# Nanobody variants against a Bacillus PH domain-containing protein

Target, a PH domain-containing protein from Bacillus: MKAAESIETFKKWIAEIEESNERLQKKFEAVQKDFLQKNSRKEMLELIANEYAAEERDGFKAHFYYDNLAEEANELEKKYNQELRNYYKKSQYNNYLMNKLKEIIKIY

Starting nanobody, numbered sequentially along its chain: EVQLVESGGGLVQAGGSLRLSCAASGSTFSKSVVGWYRQAPGKQRVVVASIISDGITYYSNSVKGRFTISRDNAKNTVYLQMNSLKPEDTAVYYCWLFSRSGGFYWGQGTQVTVSS

All structures, and all effects of changes on binding, were computed rather than measured.

## CDR2 and CDR3 against the target helices

S53P/S99T was predicted to weaken binding relative to the starting design, and no reliable pose emerged. In CDR2, S53 had hydrogen-bonded to target E29, whereas S99 in CDR3 only grazed target Q25. Proline has neither a hydroxyl nor a backbone NH to donate, which may have cost the E29 bond.

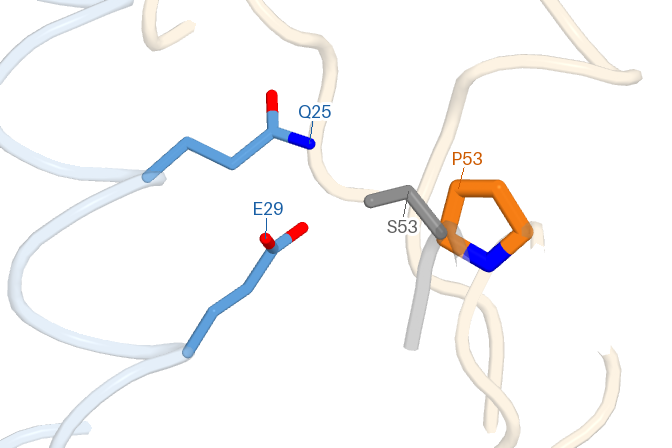
S53P laid onto the earlier pose near target Q25 and E29, with the old side chain gray, the new one orange and target residues blue. These views use one predicted model apiece and draw its polar contacts as dashes; only those that persist from model to model count as bonds in the text.

I52T/S101R/F104R/Y105L was predicted to be harmful, leaving the binder's placement uncertain. I52 had packed against target E29, Q32 and K33, and F104 against target L84 and Y88; S101 and Y105 made little contact. A smaller polar group at 52 and a charge at 104 plausibly suited those packing sites poorly.

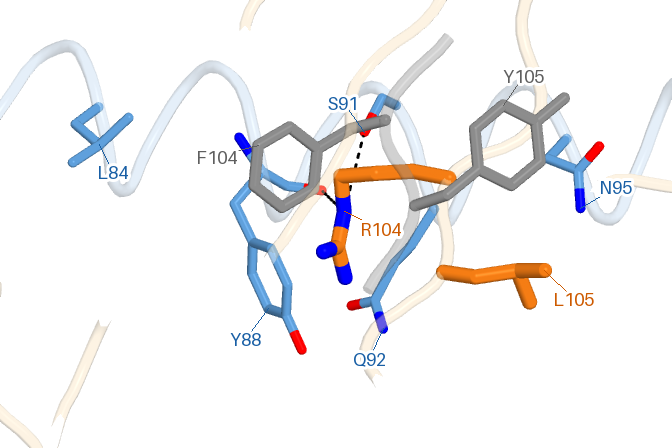
F104R and Y105L with target L84, Y88, S91, Q92 and N95.

I52H/F98L was expected to reduce affinity and also gave no dependable pose. The CDR3 ring of F98 had rested among target L24, Q25, F28 and Y87. Leucine may have filled that space less well, while histidine replaced the aliphatic contact at 52 with a polar ring.

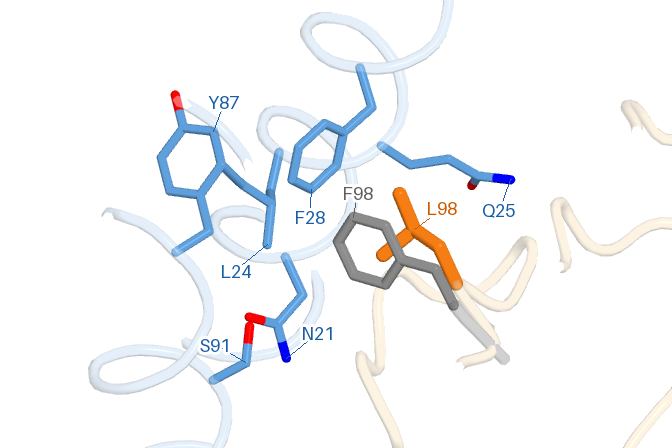
F98L among target N21, L24, Q25, F28, Y87 and S91.

For I52L/F98I/R100G/G103K, the prediction was a destabilized complex, with no trustworthy geometry. Besides reshaping the packing residues at 52 and 98, it removed the R100 side chain from target E22 and Q25. It also placed a long lysine where glycine had skimmed target N21, S91 and N95.

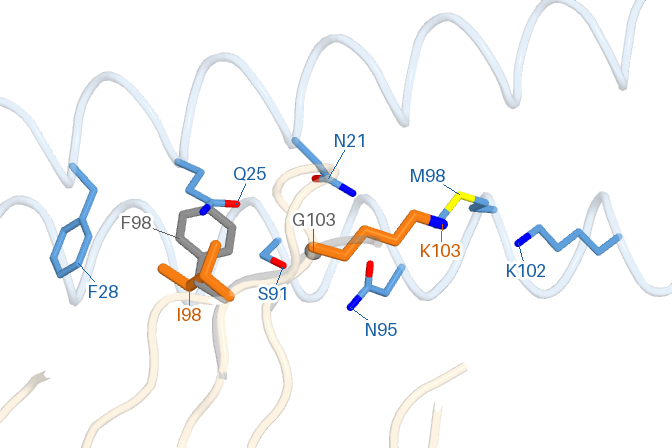
F98I and G103K laid onto the earlier pose near target N21, Q25, F28, S91 and N95.

R100N/F104E was predicted to weaken binding, and its pose was unresolved. Asparagine gave up the positive charge beside target E22. Glutamate brought a negative charge to target L84 and Y88, where shedding its water would probably be costly.

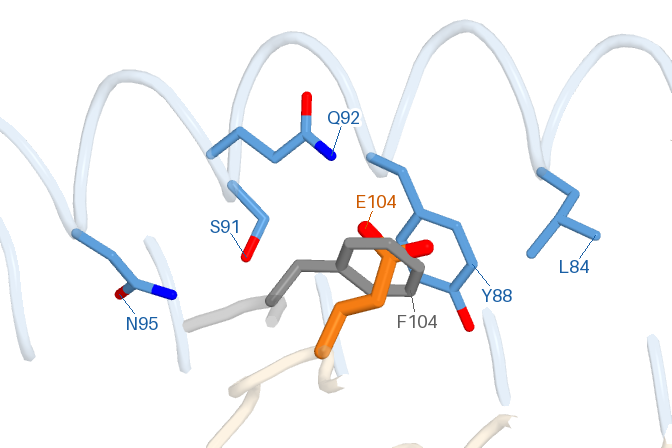
F104E with target L84, Y88, S91, Q92 and N95.

## CDR2 around target Q32 and Y80

I52V/Y58S was predicted to be harmful and could not be placed with confidence. Binder Y58 had covered target Q32, F35 and Y80 and hydrogen-bonded to target E77. Both replacements were smaller, so lost packing was a likely cause.

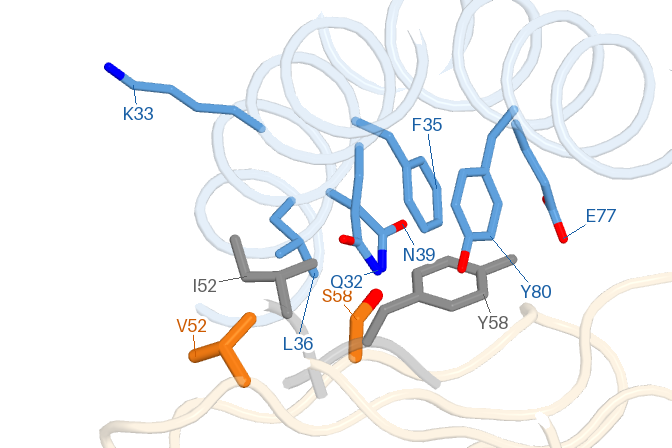
Y58S and I52V near target Q32, K33, F35, L36, E77 and Y80.

S53D/Y58F was expected to lower affinity, again without a reliable pose. Aspartate put a negative charge next to target E29, the former partner of S53. Phenylalanine kept the ring at 58 but lacked the hydroxyl for target E77. The starting design remained the best design so far.

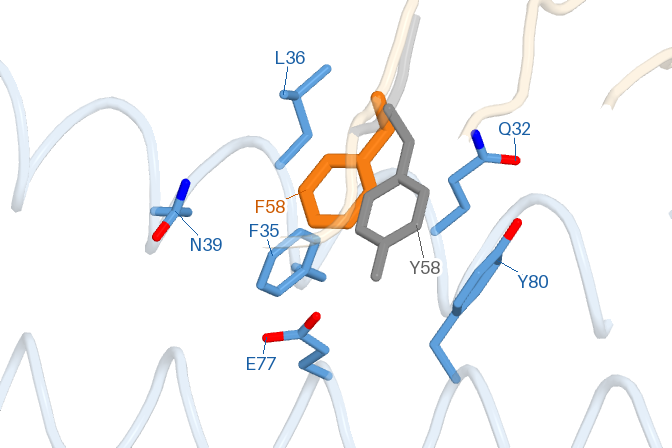
Y58F laid onto the earlier pose near target Q32, F35, L36, E77 and Y80.

S50D/I56T was predicted to strengthen binding greatly and became the best design so far. D50 kept the serine's hydrogen bonds to target Q32 and Y80, and a carboxylate may accept such bonds more strongly. T56 formed a backbone hydrogen bond to target Q32, where isoleucine had made only marginal contact. Elsewhere, binder R100 gained a backbone bond to target N21, while Y58 lost its bond to target E77. Neither change could be credited alone.

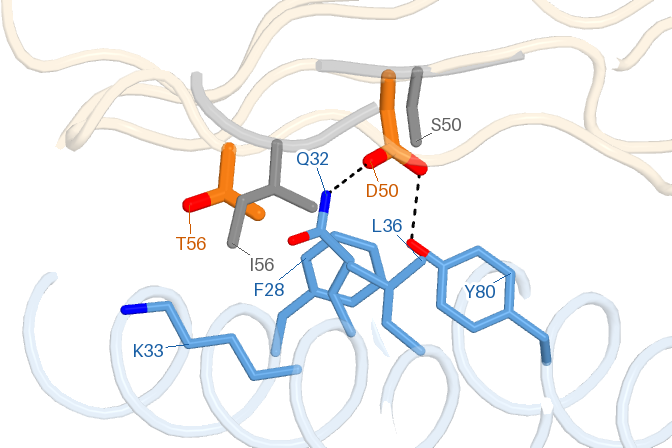
S50D and I56T with target F28, Q32, K33, L36 and Y80.

V33L/Y58F was predicted to destabilize this new complex. In CDR1, L33 touched the same target residues as valine: Q25, F28 and E29. F58 packed on target Q32 and F35 but no longer on L36 or Y80. Backbone bonds from binder K31 to target Q25 and from binder T56 to target Q32 also disappeared, apparently outweighing new framework contacts with target R85.

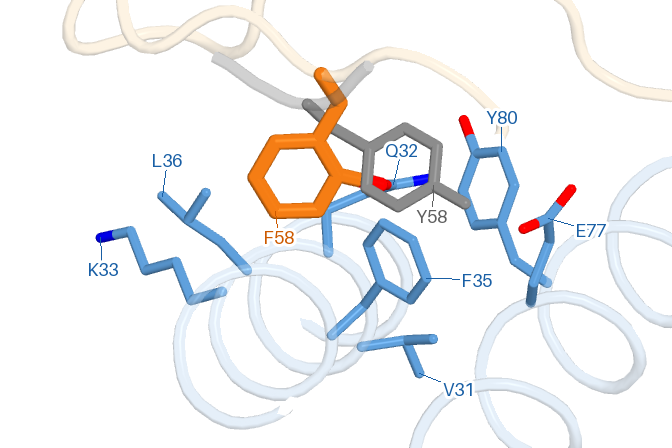
Y58F near target Q32, F35, L36, E77 and Y80.

## CDR3 between target N21 and S91

F98H/F104G was expected to enhance affinity, and both changes were carried forward. Where phenylalanine had only packed, H98 hydrogen-bonded to target S91 and the backbone of N21 while packing on N21, L24, Q25 and F28. G104 gave up ring contacts with target L84, Y87 and Y88 but bonded backbone to backbone with target S91, and framework Y37 gained a hydrogen bond to target Y88. Removing the bulky side chain may have let the loop lie closer to the helix.

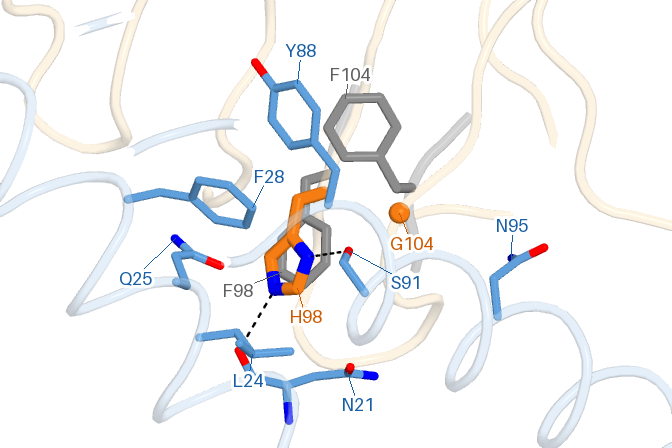
F98H and F104G with target N21, L24, Q25, F28, Y88, S91 and N95.

D50S/G104F, which restored two starting residues, was predicted to weaken binding. S50 still bonded to target Q32 and Y80. F104 regained its packing, but the backbone-to-backbone bond with target S91 was lost, as were the contacts of binder Y37 with target Y88. This fitted a preference for glycine at 104, although the lost charge at 50 could also have mattered.

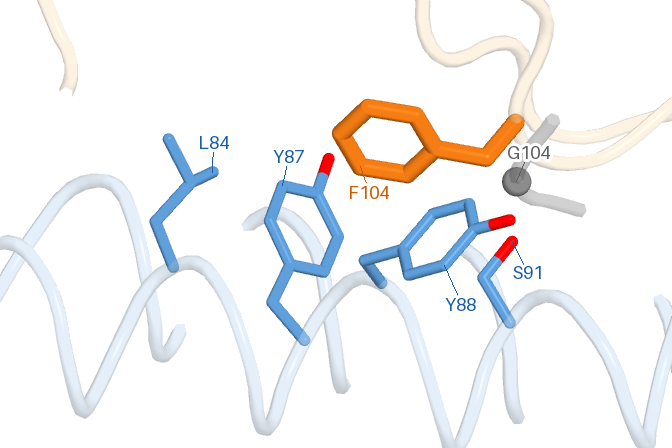
G104F with target L84, Y87, Y88 and S91.

## The flanks near target F35 and E22

S32A/Y58M/R100S/Y105S was predicted to be helpful and became the best design so far. M58 retained tyrosine's packing on target Q32, F35, L36 and Y80 without the bond to E77, suggesting that a flexible nonpolar chain sufficed. S100 lost arginine's salt bridge to target E22 but kept the backbone bond to N21. S105 replaced packing on target N95 with a hydrogen bond, and A32, like serine, scarcely reached target Q25. The predicted gain came even though binder E1 now lay near the like-charged target E103.

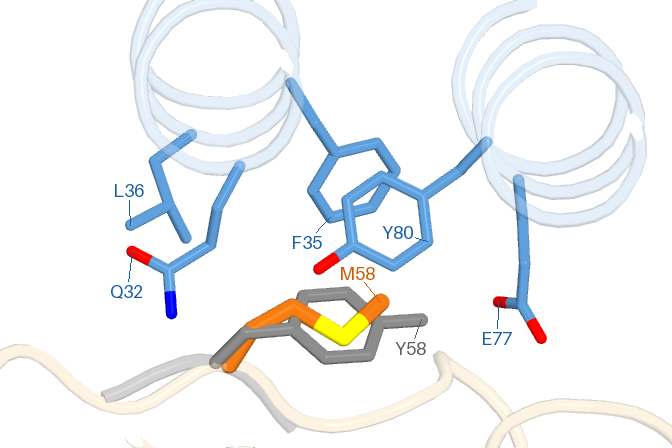
Y58M with target Q32, F35, L36, E77 and Y80.

T57K/M58L/S100G/G104I was expected to reduce affinity sharply. K57 stayed peripheral, and the shorter L58 lost target L36. G100 made its backbone bond to target Q25 instead of N21. I104 packed on target Y87, Y88 and S91 but lacked glycine's backbone-to-backbone bond, so added bulk again seemed a poor exchange.

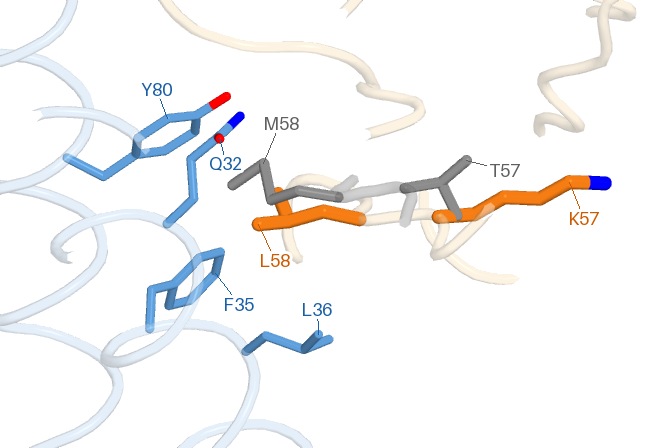
M58L and T57K with target Q32, F35, L36 and Y80.

## The loops around target F28 and E29

S53R/H98E/S100W/S101R was predicted to be very harmful, and no credible pose was found. S53 had bonded to target E29 through both backbone and side chain, and H98 had linked target N21 to S91. Glutamate at 98 would put a charge beside target L24 and F28, while the large residues at 53, 100 and 101 may have crowded the interface.

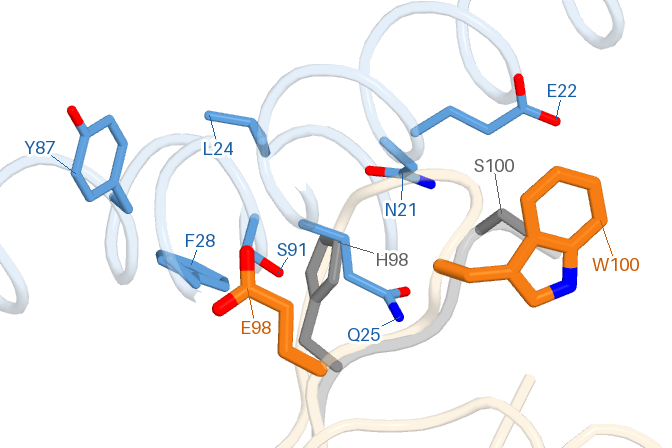
H98E and S100W laid onto the earlier pose near target N21, E22, L24, F28 and S91.

With D50E/I52Y/G102A/G103P, binding was predicted to weaken greatly, and the pose was uncertain. The longer glutamate may have overshot target Q32 and Y80, and tyrosine may have been too large for the isoleucine site. Alanine and proline would also restrict the glycine-rich turn, where G102 had made a backbone bond to target N95.

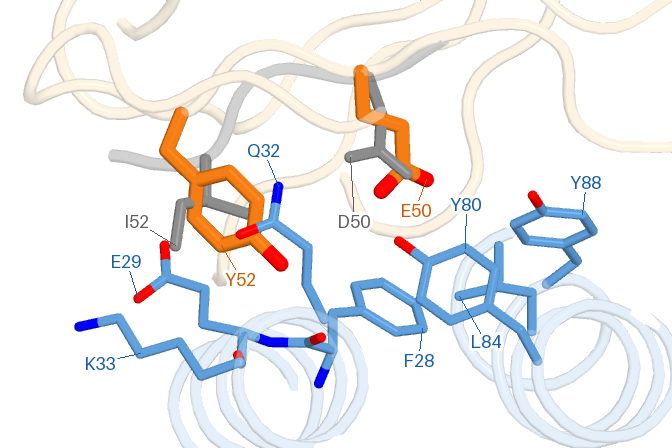
I52Y and D50E laid onto the earlier pose near target E29, Q32, K33 and Y80.

A32S/I52S/H98I/S100G was predicted to destabilize the complex severely. S52 lost the packing on target E29 and K33 and only brushed Q32. I98 packed on target Q25, F28 and Y87 but could not reproduce histidine's hydrogen bonds. G100 again bonded to target Q25 rather than N21, and S32 made no lasting contact. Both CDR2 and CDR3 thus appeared to loosen.

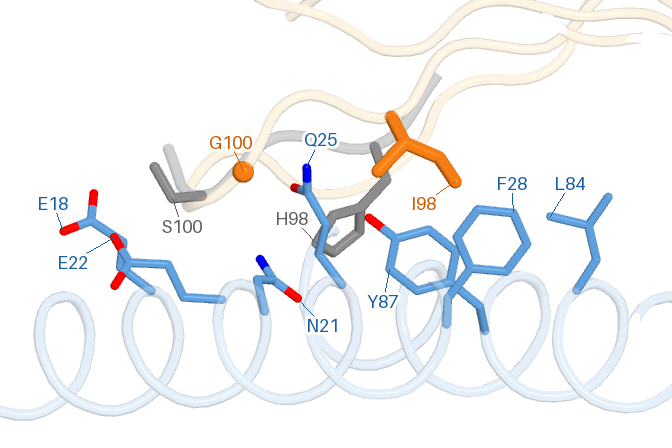
H98I and S100G near target N21, E22, Q25, F28 and Y87.

K31H/W96F was expected to cause a large drop in affinity, with no well-defined pose. K31 had bonded to target Q25 through its backbone, which histidine could in principle also do. W96, at the base of CDR3, had spanned target F28 and Y88, and a smaller ring may have left a gap.

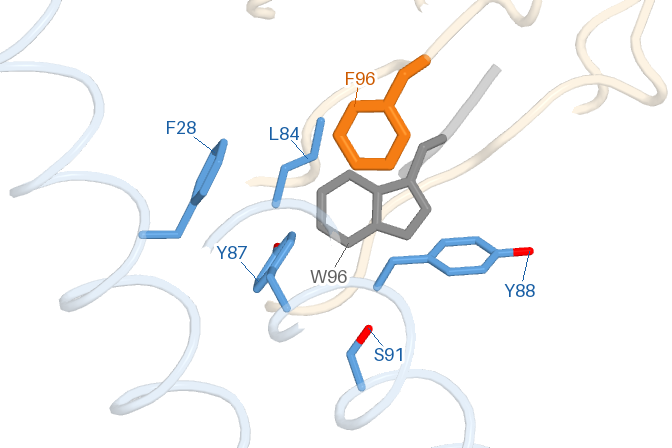
W96F with target F28, L84, Y87, Y88 and S91.

H98F/G103N was predicted to weaken binding. F98 lay against target L84, Y87, Y88 and S91, abandoning the N21 side and histidine's hydrogen bonds. N103 added packing on target Y88 and S91, but binder G104 lost its backbone-to-backbone bond to S91 and W96 lost contact with Y88. The new packing apparently did not compensate.

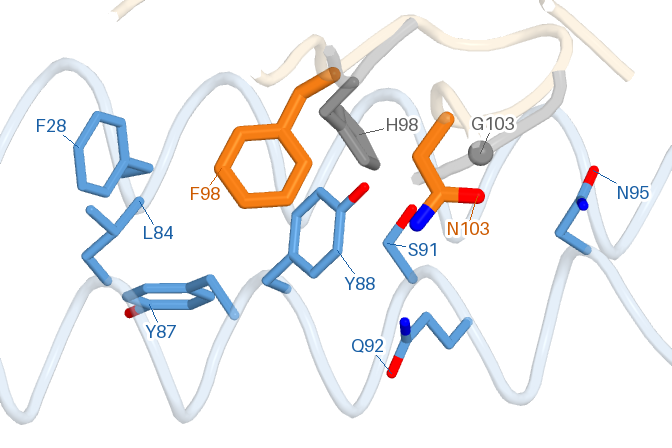
H98F and G103N near target L84, Y87, Y88, S91 and N95.

I52L/M58Y/S100G/G104L was predicted to reduce affinity substantially. L52 kept isoleucine's partners, though neighboring S53 lost its backbone bond to target E29, and Y58 missed target L36. G100 lost the bond to target N21. L104 packed on target Y88 and S91 and made a backbone bond to N95 in place of those to S91. These losses may have added up, but no single change was isolated.

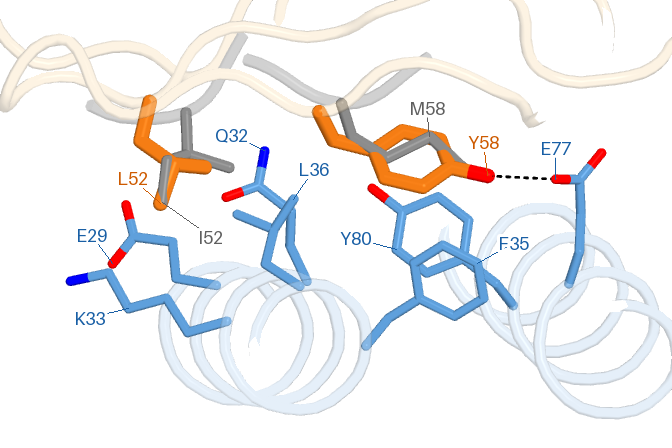
M58Y and I52L near target E29, Q32, K33, F35, L36 and Y80.

## What the target wants from a binder

The best design overall carried S32A/S50D/I56T/Y58M/F98H/R100S/F104G/Y105S. It had a confidently modelled interface and was predicted to bind far more strongly than the start.

Its sequence: EVQLVESGGGLVQAGGSLRLSCAASGSTFSKAVVGWYRQAPGKQRVVVADIISDGTTMYSNSVKGRFTISRDNAKNTVYLQMNSLKPEDTAVYYCWLHSSSGGGSWGQGTQVTVSS

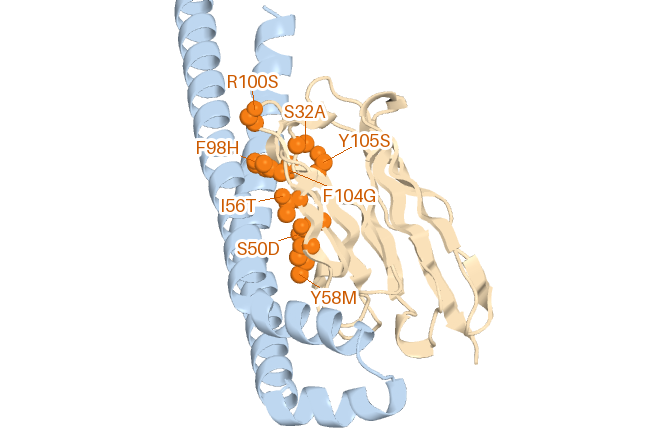
The whole final complex, target pale blue and binder pale orange, with side chains that differ from the start as orange spheres.

Every variant combined changes, so preferences at single positions remain inferences. In CDR2, the predictions favored a short hydrogen-bond acceptor, D50, for target Q32 and Y80, alongside T56. They favored isoleucine at 52 against target E29, Q32 and K33, serine at 53 for target E29, and flexible, nonpolar M58 across target F35, L36 and Y80. Binder D54 and K64, never varied, formed salt bridges with target K33 and E43.

Around target F28, the predictions favored keeping binder V33 and the large ring of W96, with histidine at 98 to both pack and hydrogen-bond between target N21 and S91. The rest of CDR3 fared best with small residues: S100 at target N21, glycines at 102 to 104 along target S91 and N95, and S105 for N95.

The predictions argued against replacing I52, shrinking W96, putting aliphatic or acidic residues at 98, and using glycine at 100. They also disfavored bulk or rigidity in the glycine turn, where extra packing repeatedly came with the loss of a backbone bond to target S91.